Redesigning a minibinder for a DUF4426 protein

The target is a DUF4426 domain-containing protein from Parashewanella curva.

Target sequence: MAQNNNDPLTRRDVGMEFLDVTDKAELALDTRSRNNGMQDDTWIVKNTSNYFIDNHLLAIIKGLPADVELANASGKTQEGEFPYLRVYLEGGVIKPAATMKMQLKFIDKRKQDNSQPFSYEITLKSGHGKP

Starting binder: SEEEELDKELFNKYKRLYELYKEAEKEKDKFKSPKEFVMALFSNPEFKELAREVLRLKQKIRKKFGGLSKKAYKKIEKYKEVIDKVLDFALENN

Computed backbone of the complex, before any changes:
């Protein structure tokens, strides 16, 4: 159809896949604040490799308790329905040895008063499209 | 080296994409939205094929070498800054 002549580039067209870059980065929790069931975690992400991390970041959050949600999630992955955050980088990159900050905002609906901080795991990927 | 050859190929393709973009940009005001402009860019078969080649080449470099070196990045930086915004926009809904 005539519409196919104007179709934009798609992930299928290029065979693009996300690249796991967790091993090329150092994650350090910078600050954590909790107020009234809301938790804001600010992470420092440092590129520890000698190469540019490119094509923006995707932070996939795993291991959240059932009653804890990532409020600023960009969506959920197709497999596993893990919440993720698309982190747009200036120029699409993190330069070697450079840092940037990313913020994870949680809604904690667990009913226990004074519950232990919940744990979660961050997988970092770079690439285009929807996970 | 293979890395140097791939970096040179990437440079040439980014430069050509940038040239095609700048030519199309002269008539950007004729489009109702950024989406319509980007669709028009990809209606150019040369632009579309080069965009595919750049993304595949970037993936190859990332997998083999961990990404672009400082030297390689410096050479393409001004083209990449413009072109990657277009590529990001095009891939947003795939």
């Amino acid at each position: 159809m005539a519409q196919n002549n104007n179709d934009p580039l798609t992930r299928r067209d290029v065979g693009m896949e996300f690249l796991d870059v967790t091993d090329k980065a150092e994650l350090a929790l910078d600050t954590r604040s909790r107020n009234n069931g809301m938790q804001d975690d600010t992470w420092i992400v440092k590129n520890t490799s000698n190469y540019f991390i490119d094509n923006h970041l995707l932070a996939i959050i795993k291991g959240l308790p059932a009653d804890v949600e990532l409020a600023n999630a960009s969506g959920k992955t197709q497999e596993g329905e893990f919440p993720y955050l698309r982190v747009y980088l200036e120029g699409g990159v993190i330069k070697p040895a450079a840092t940037m900050k990313m913020q994870l905002k949680f809604i904690d609906k667990r009913k226990q008063d004074n519950s232990q901080p919940f744990s979660y795991e961050i997988t970092l990927k770079s690439g285009h499209g929807k996970p | 080296s293979e890395e140097e050859e791939l970096d040179k190929e990437l440079f040439n393709k980014y430069k050509r994409l940038y040239e095609l973009y700048k030519e199309a940009e002269k008539e950007k005001d004729k489009f109702k939205s950024p989406k319509e402009f980007v669709m028009a860019l990809f209606s150019n078969p040369e632009f579309k094929e080069l965009a595919r080649e750049v993304l595949r080449l970037k993936q190859k470099i990332r997998k083999k070498f961990g990404g672009l070196s400082k030297k390689a990045y410096k050479k393409i930086e001004k083209y990449k800054e413009v072109i990657d915004k277009v590529l990001d926009f095009a891939l947003e809904n795939n």

All structures and outcomes described here are model predictions, and none has been measured in an experiment.

What happens when the first round changes the binder's methionine 39 to tryptophan? The methionine, in helix 2, only grazes the target's Asn6. Computed binding goes down. The tryptophan finds no steady partner, and the binder's Leu91 and Asn94 lose the target's Thr10, so the bulky ring may disturb the fit nearby.

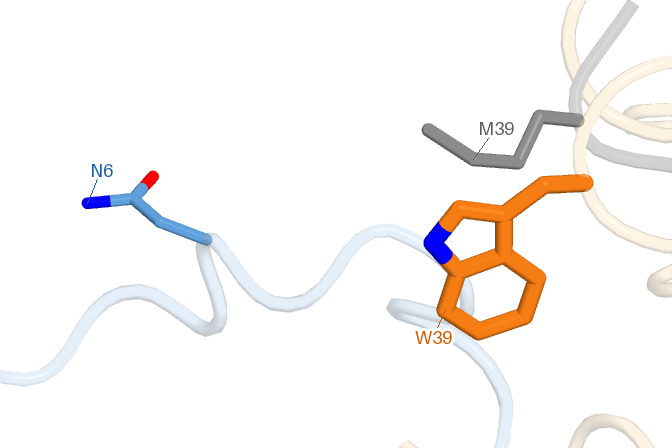
Methionine 39 to tryptophan beside the target's Asn6, with the old side chain gray, the new one orange and target residues blue. The close-ups each come from a single predicted structure, whose polar contacts are dashed; the text goes by what most predictions agree on, which may be fewer bonds.

How does tyrosine 73 to methionine fare? This helix 4 tyrosine rests against the target's Phe52 and Val93. The modelled interface deteriorates. Methionine reaches the same partners, which suggests that a flat, rigid ring suits this patch better than a flexible chain.

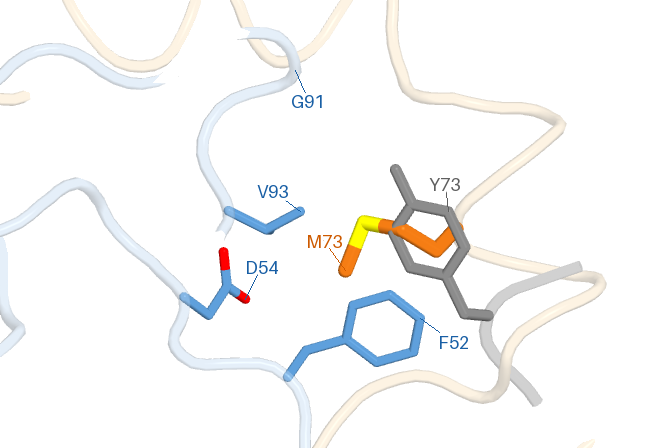
Tyrosine 73 to methionine, with the target's Phe52, Asp54, Gly91 and Val93.

What about serine 69 to threonine, in the loop between helices 3 and 4? The serine brushes the target's Tyr51 and Phe52. The predicted effect is positive, and the replacement enters the working design. Threonine settles against Tyr51, while the binder's Phe65 gains a backbone hydrogen bond to that same residue. The added methyl group probably helps seat the loop.

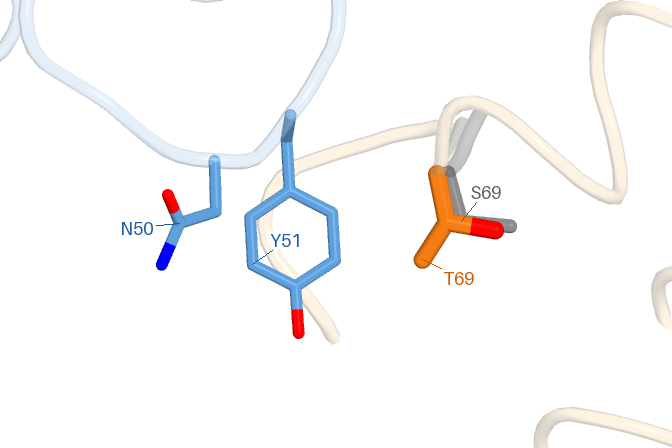
Serine 69 to threonine, with the target's Asn50 and Tyr51.

Where does lysine 58 to methionine lead? From helix 3, the lysine forms a salt bridge with the target's Asp54 and a hydrogen bond with Asn55. Computed binding drops. Methionine stays loosely near both, but without a charged amine it likely has little to offer these polar partners.

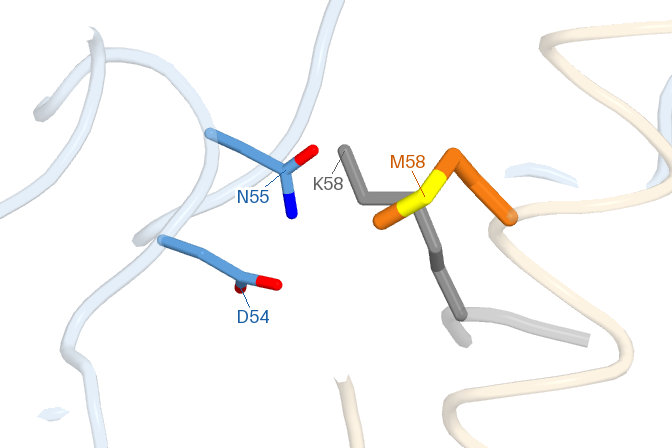
Lysine 58 to methionine, with the target's Asp54 and Asn55.

What does glycine 66 to glutamine do? This loop glycine makes glancing contact with the target's Lys24, Tyr51 and Phe52. The predicted effect is neutral, so glycine stays. Glutamine leans on Tyr51 and hydrogen-bonds to it, but the binder shifts and its Lys58 loses the salt bridge to the target's Asp54. Gains and losses may cancel.

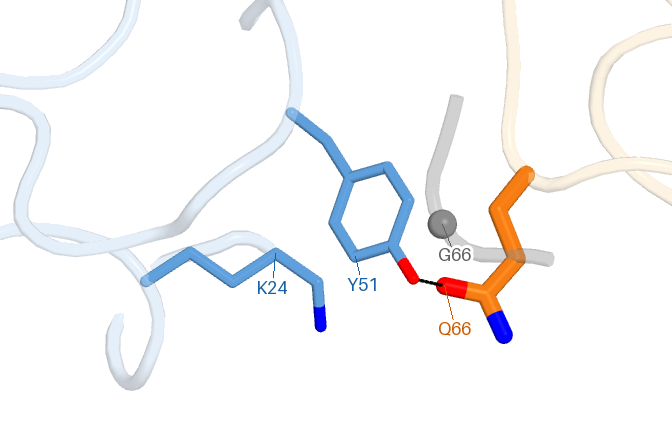
Glycine 66 to glutamine, with the target's Lys24 and Tyr51.

And arginine 52 to methionine, on helix 3? In the working design, the arginine lies against the target's Leu9 and Val14. The modelled interface is about as good as before, and arginine is retained. Methionine touches Leu9 and Asp13, suggesting that a long nonpolar chain can do much of this job.

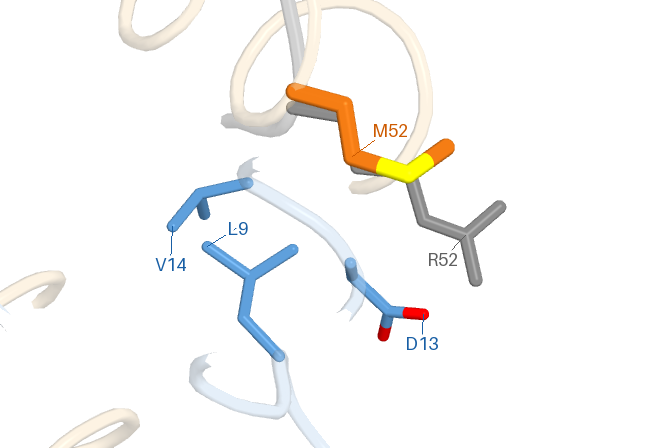
Arginine 52 to methionine, with the target's Leu9, Asp13 and Val14.

What if the next round takes lysine 58 to leucine? The lysine still engages the target's Asp54 and Asn55. Computed binding falls sharply. The binder has no reliably predicted placement, so there are no new contacts to interpret. With both nonpolar replacements doing poorly, the lysine's polar bonds look important.

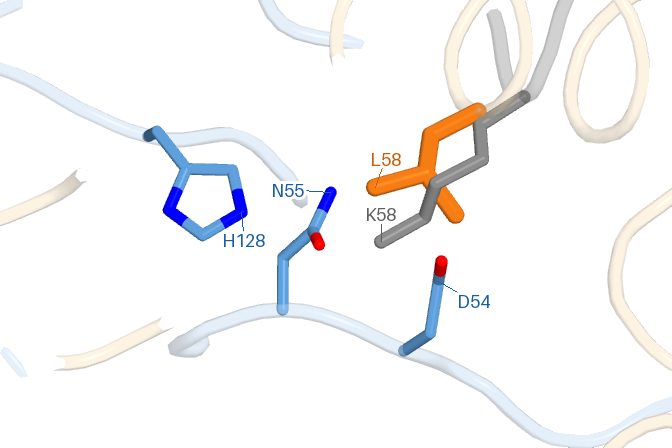
Lysine 58 to leucine, with the target's Asp54, Asn55 and His128.

What comes of glutamate 81 to leucine? This helix 4 glutamate has no lasting contact with the target. The modelled interface improves, and leucine is carried forward. It just reaches the target's Gly91, and the binder's Leu55 regains contact with the target's Met16. These small changes hardly explain the gain, though removing an acid from the region facing the target's Asp54 might help.

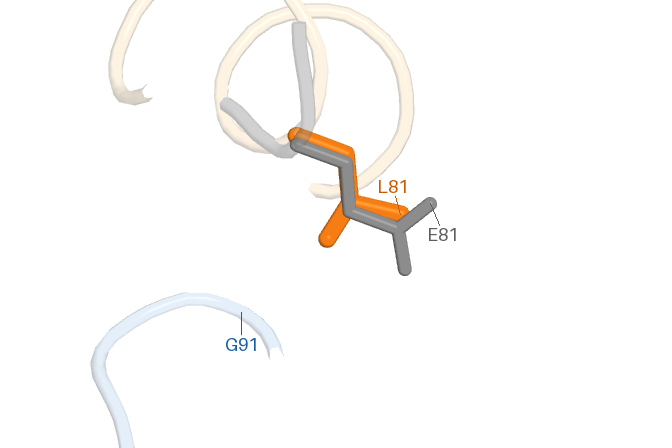
Glutamate 81 to leucine, with the target's Gly91.

How about leucine 55 to methionine? The leucine, midway along helix 3, sits against the target's Val14 and Met16. Computed binding holds steady, and the working design is unchanged. Methionine keeps Val14 but loses Met16, a loss that small gains elsewhere may offset.

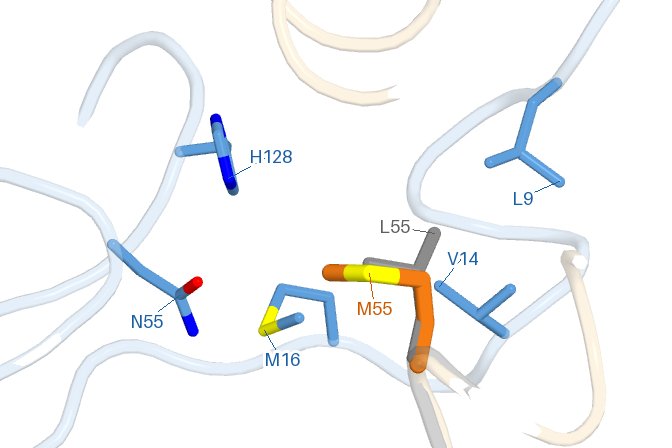
Leucine 55 to methionine, with the target's Leu9, Val14, Met16, Asn55 and His128.

What follows from leucine 91 to alanine? Near the end of helix 4, the leucine nestles among the target's Leu9, Thr10 and His128. The predicted effect is negative. Alanine touches Val14 and His128 but gives up Leu9 and Thr10, probably because it is too short to fill the space.

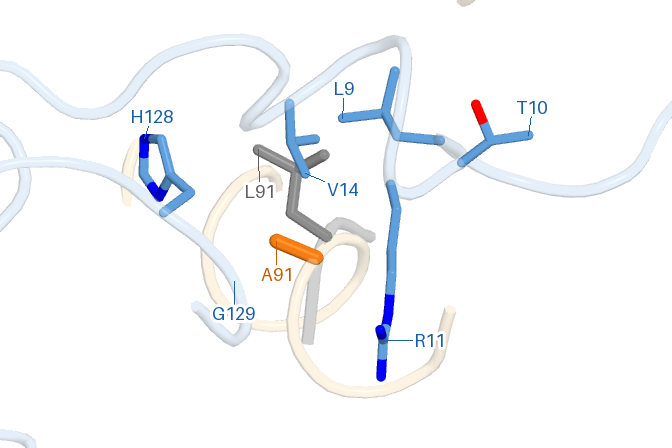
Leucine 91 to alanine, with the target's Leu9, Thr10, Arg11, Val14, His128 and Gly129.

What is the effect of lysine 80 to alanine? This helix 4 lysine forms its own salt bridge with the target's Asp54. The modelled interface deteriorates badly. Alanine makes no steady contact, and although the binder's Arg62 now pairs with Asp54, that does not appear to compensate. Where the positive charge sits seems to matter.

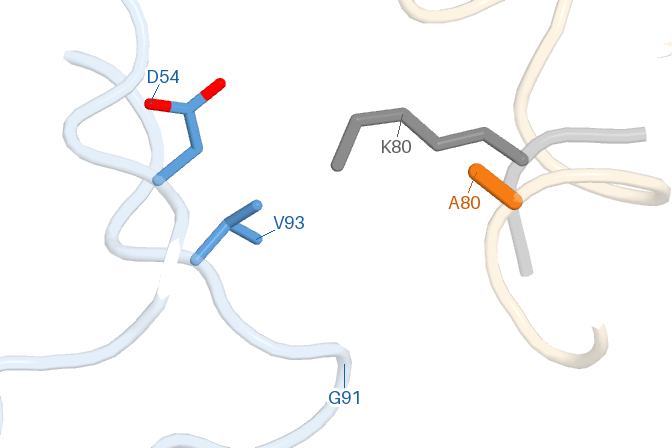
Lysine 80 to alanine, with the target's Asp54, Gly91 and Val93.

How does the design respond to glutamine 59 to tyrosine? The glutamine, on helix 3, touches the target's Glu17 and hydrogen-bonds to its backbone. Down goes computed binding. Tyrosine lies against Glu17 and Leu19 without making that bond, and the binder's Arg62 loses its bond to the backbone of the target's Ser126. The ring's contacts seem a poor trade for these polar links.

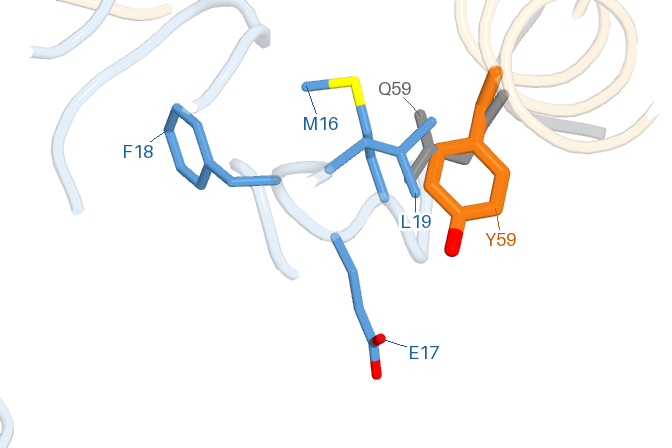
Glutamine 59 to tyrosine, with the target's Met16, Glu17, Phe18 and Leu19.

What does a round with glycine 66 to arginine show? The glycine still skims the target's Lys24, Tyr51 and Phe52. The predicted effect is strongly negative. Arginine contacts Tyr51 and hydrogen-bonds to it, as glutamine did. This time, however, the binder's Phe65 loses its backbone bond to Tyr51 and its Lys70 leaves the target's Pro96, suggesting that the loop is unseated.

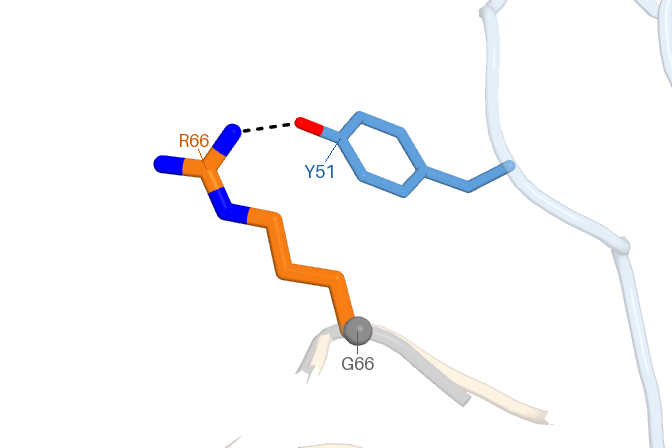
Glycine 66 to arginine, with the target's Tyr51 and the old binder laid onto the new pose.

What happens with glutamate 3 to asparagine, over in helix 1? The glutamate has only faint contact with the target's Tyr51. Computed binding is essentially unchanged, and glutamate remains. Asparagine has no steady partner, so this position probably contributes little.

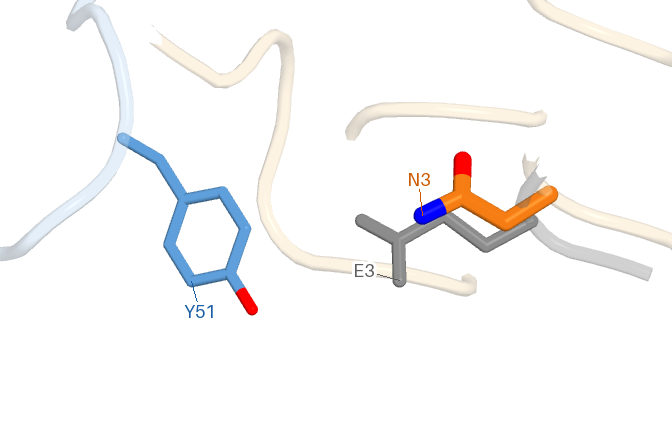
Glutamate 3 to asparagine, with the target's Tyr51.

How does glycine 66 to isoleucine turn out? Again the starting point is glycine's light contact with the target's Lys24, Tyr51 and Phe52. The modelled interface deteriorates severely. Isoleucine presses against Lys24 and Tyr51, but the binder's Phe65 and Thr69 lose their links to Tyr51, and its Lys70 parts from the target's Pro96. The loop may need glycine's small size or backbone freedom, since even the tolerated glutamine moved the binder.

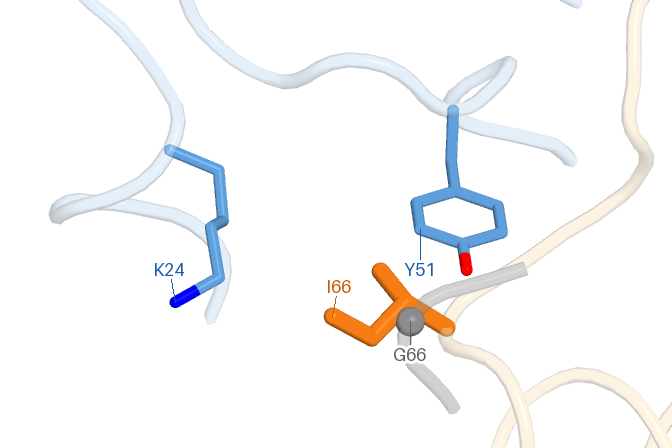
Glycine 66 to isoleucine, with the target's Lys24 and Tyr51.

What about leucine 55 to tyrosine? The leucine's partners are still the target's Val14 and Met16. Computed binding goes up, and tyrosine joins the working design. It keeps both partners and extends to Leu9 and His128, while the binder's Lys58 and Gln59 close in on Met16. The broad ring likely fills room that leucine and methionine leave open.

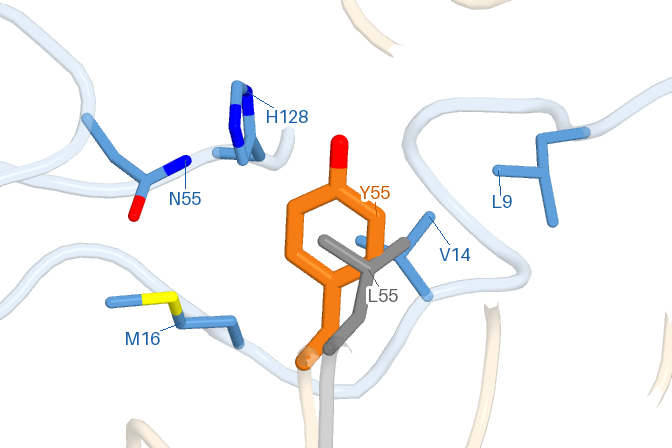
Leucine 55 to tyrosine, with the target's Leu9, Val14, Met16, Asn55 and His128.

The best design overall carries serine 69 to threonine, glutamate 81 to leucine and leucine 55 to tyrosine. Its modelled interface is confidently predicted and greatly improved over the start.

Final binder: SEEEELDKELFNKYKRLYELYKEAEKEKDKFKSPKEFVMALFSNPEFKELAREVYRLKQKIRKKFGGLTKKAYKKIEKYKLVIDKVLDFALENN

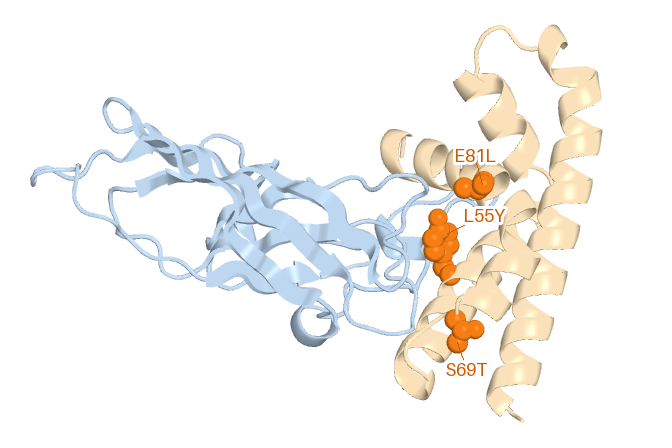
The whole final complex, with the target pale blue, the binder pale orange and side chains that differ from the start as orange spheres.

So what does this target want from a binder? The predictions favor substantial side chains over the target's Leu9, Val14, Met16 and His128, with tyrosine at binder position 55 and leucine rather than alanine at 91. Around the target's Tyr51 and Phe52, they favor glycine at 66, threonine at 69 and tyrosine at 73. Leucine is preferred to glutamate at 81, while positions 3 and 52 tolerate the replacements tried.

The polar parts of the target call for matching partners: lysines at binder positions 58 and 80 for its Asp54, and glutamine at 59 for the backbone of its Glu17. The predictions argue against trading these for nonpolar or aromatic side chains, putting tryptophan at 39, or crowding position 66 with arginine or isoleucine.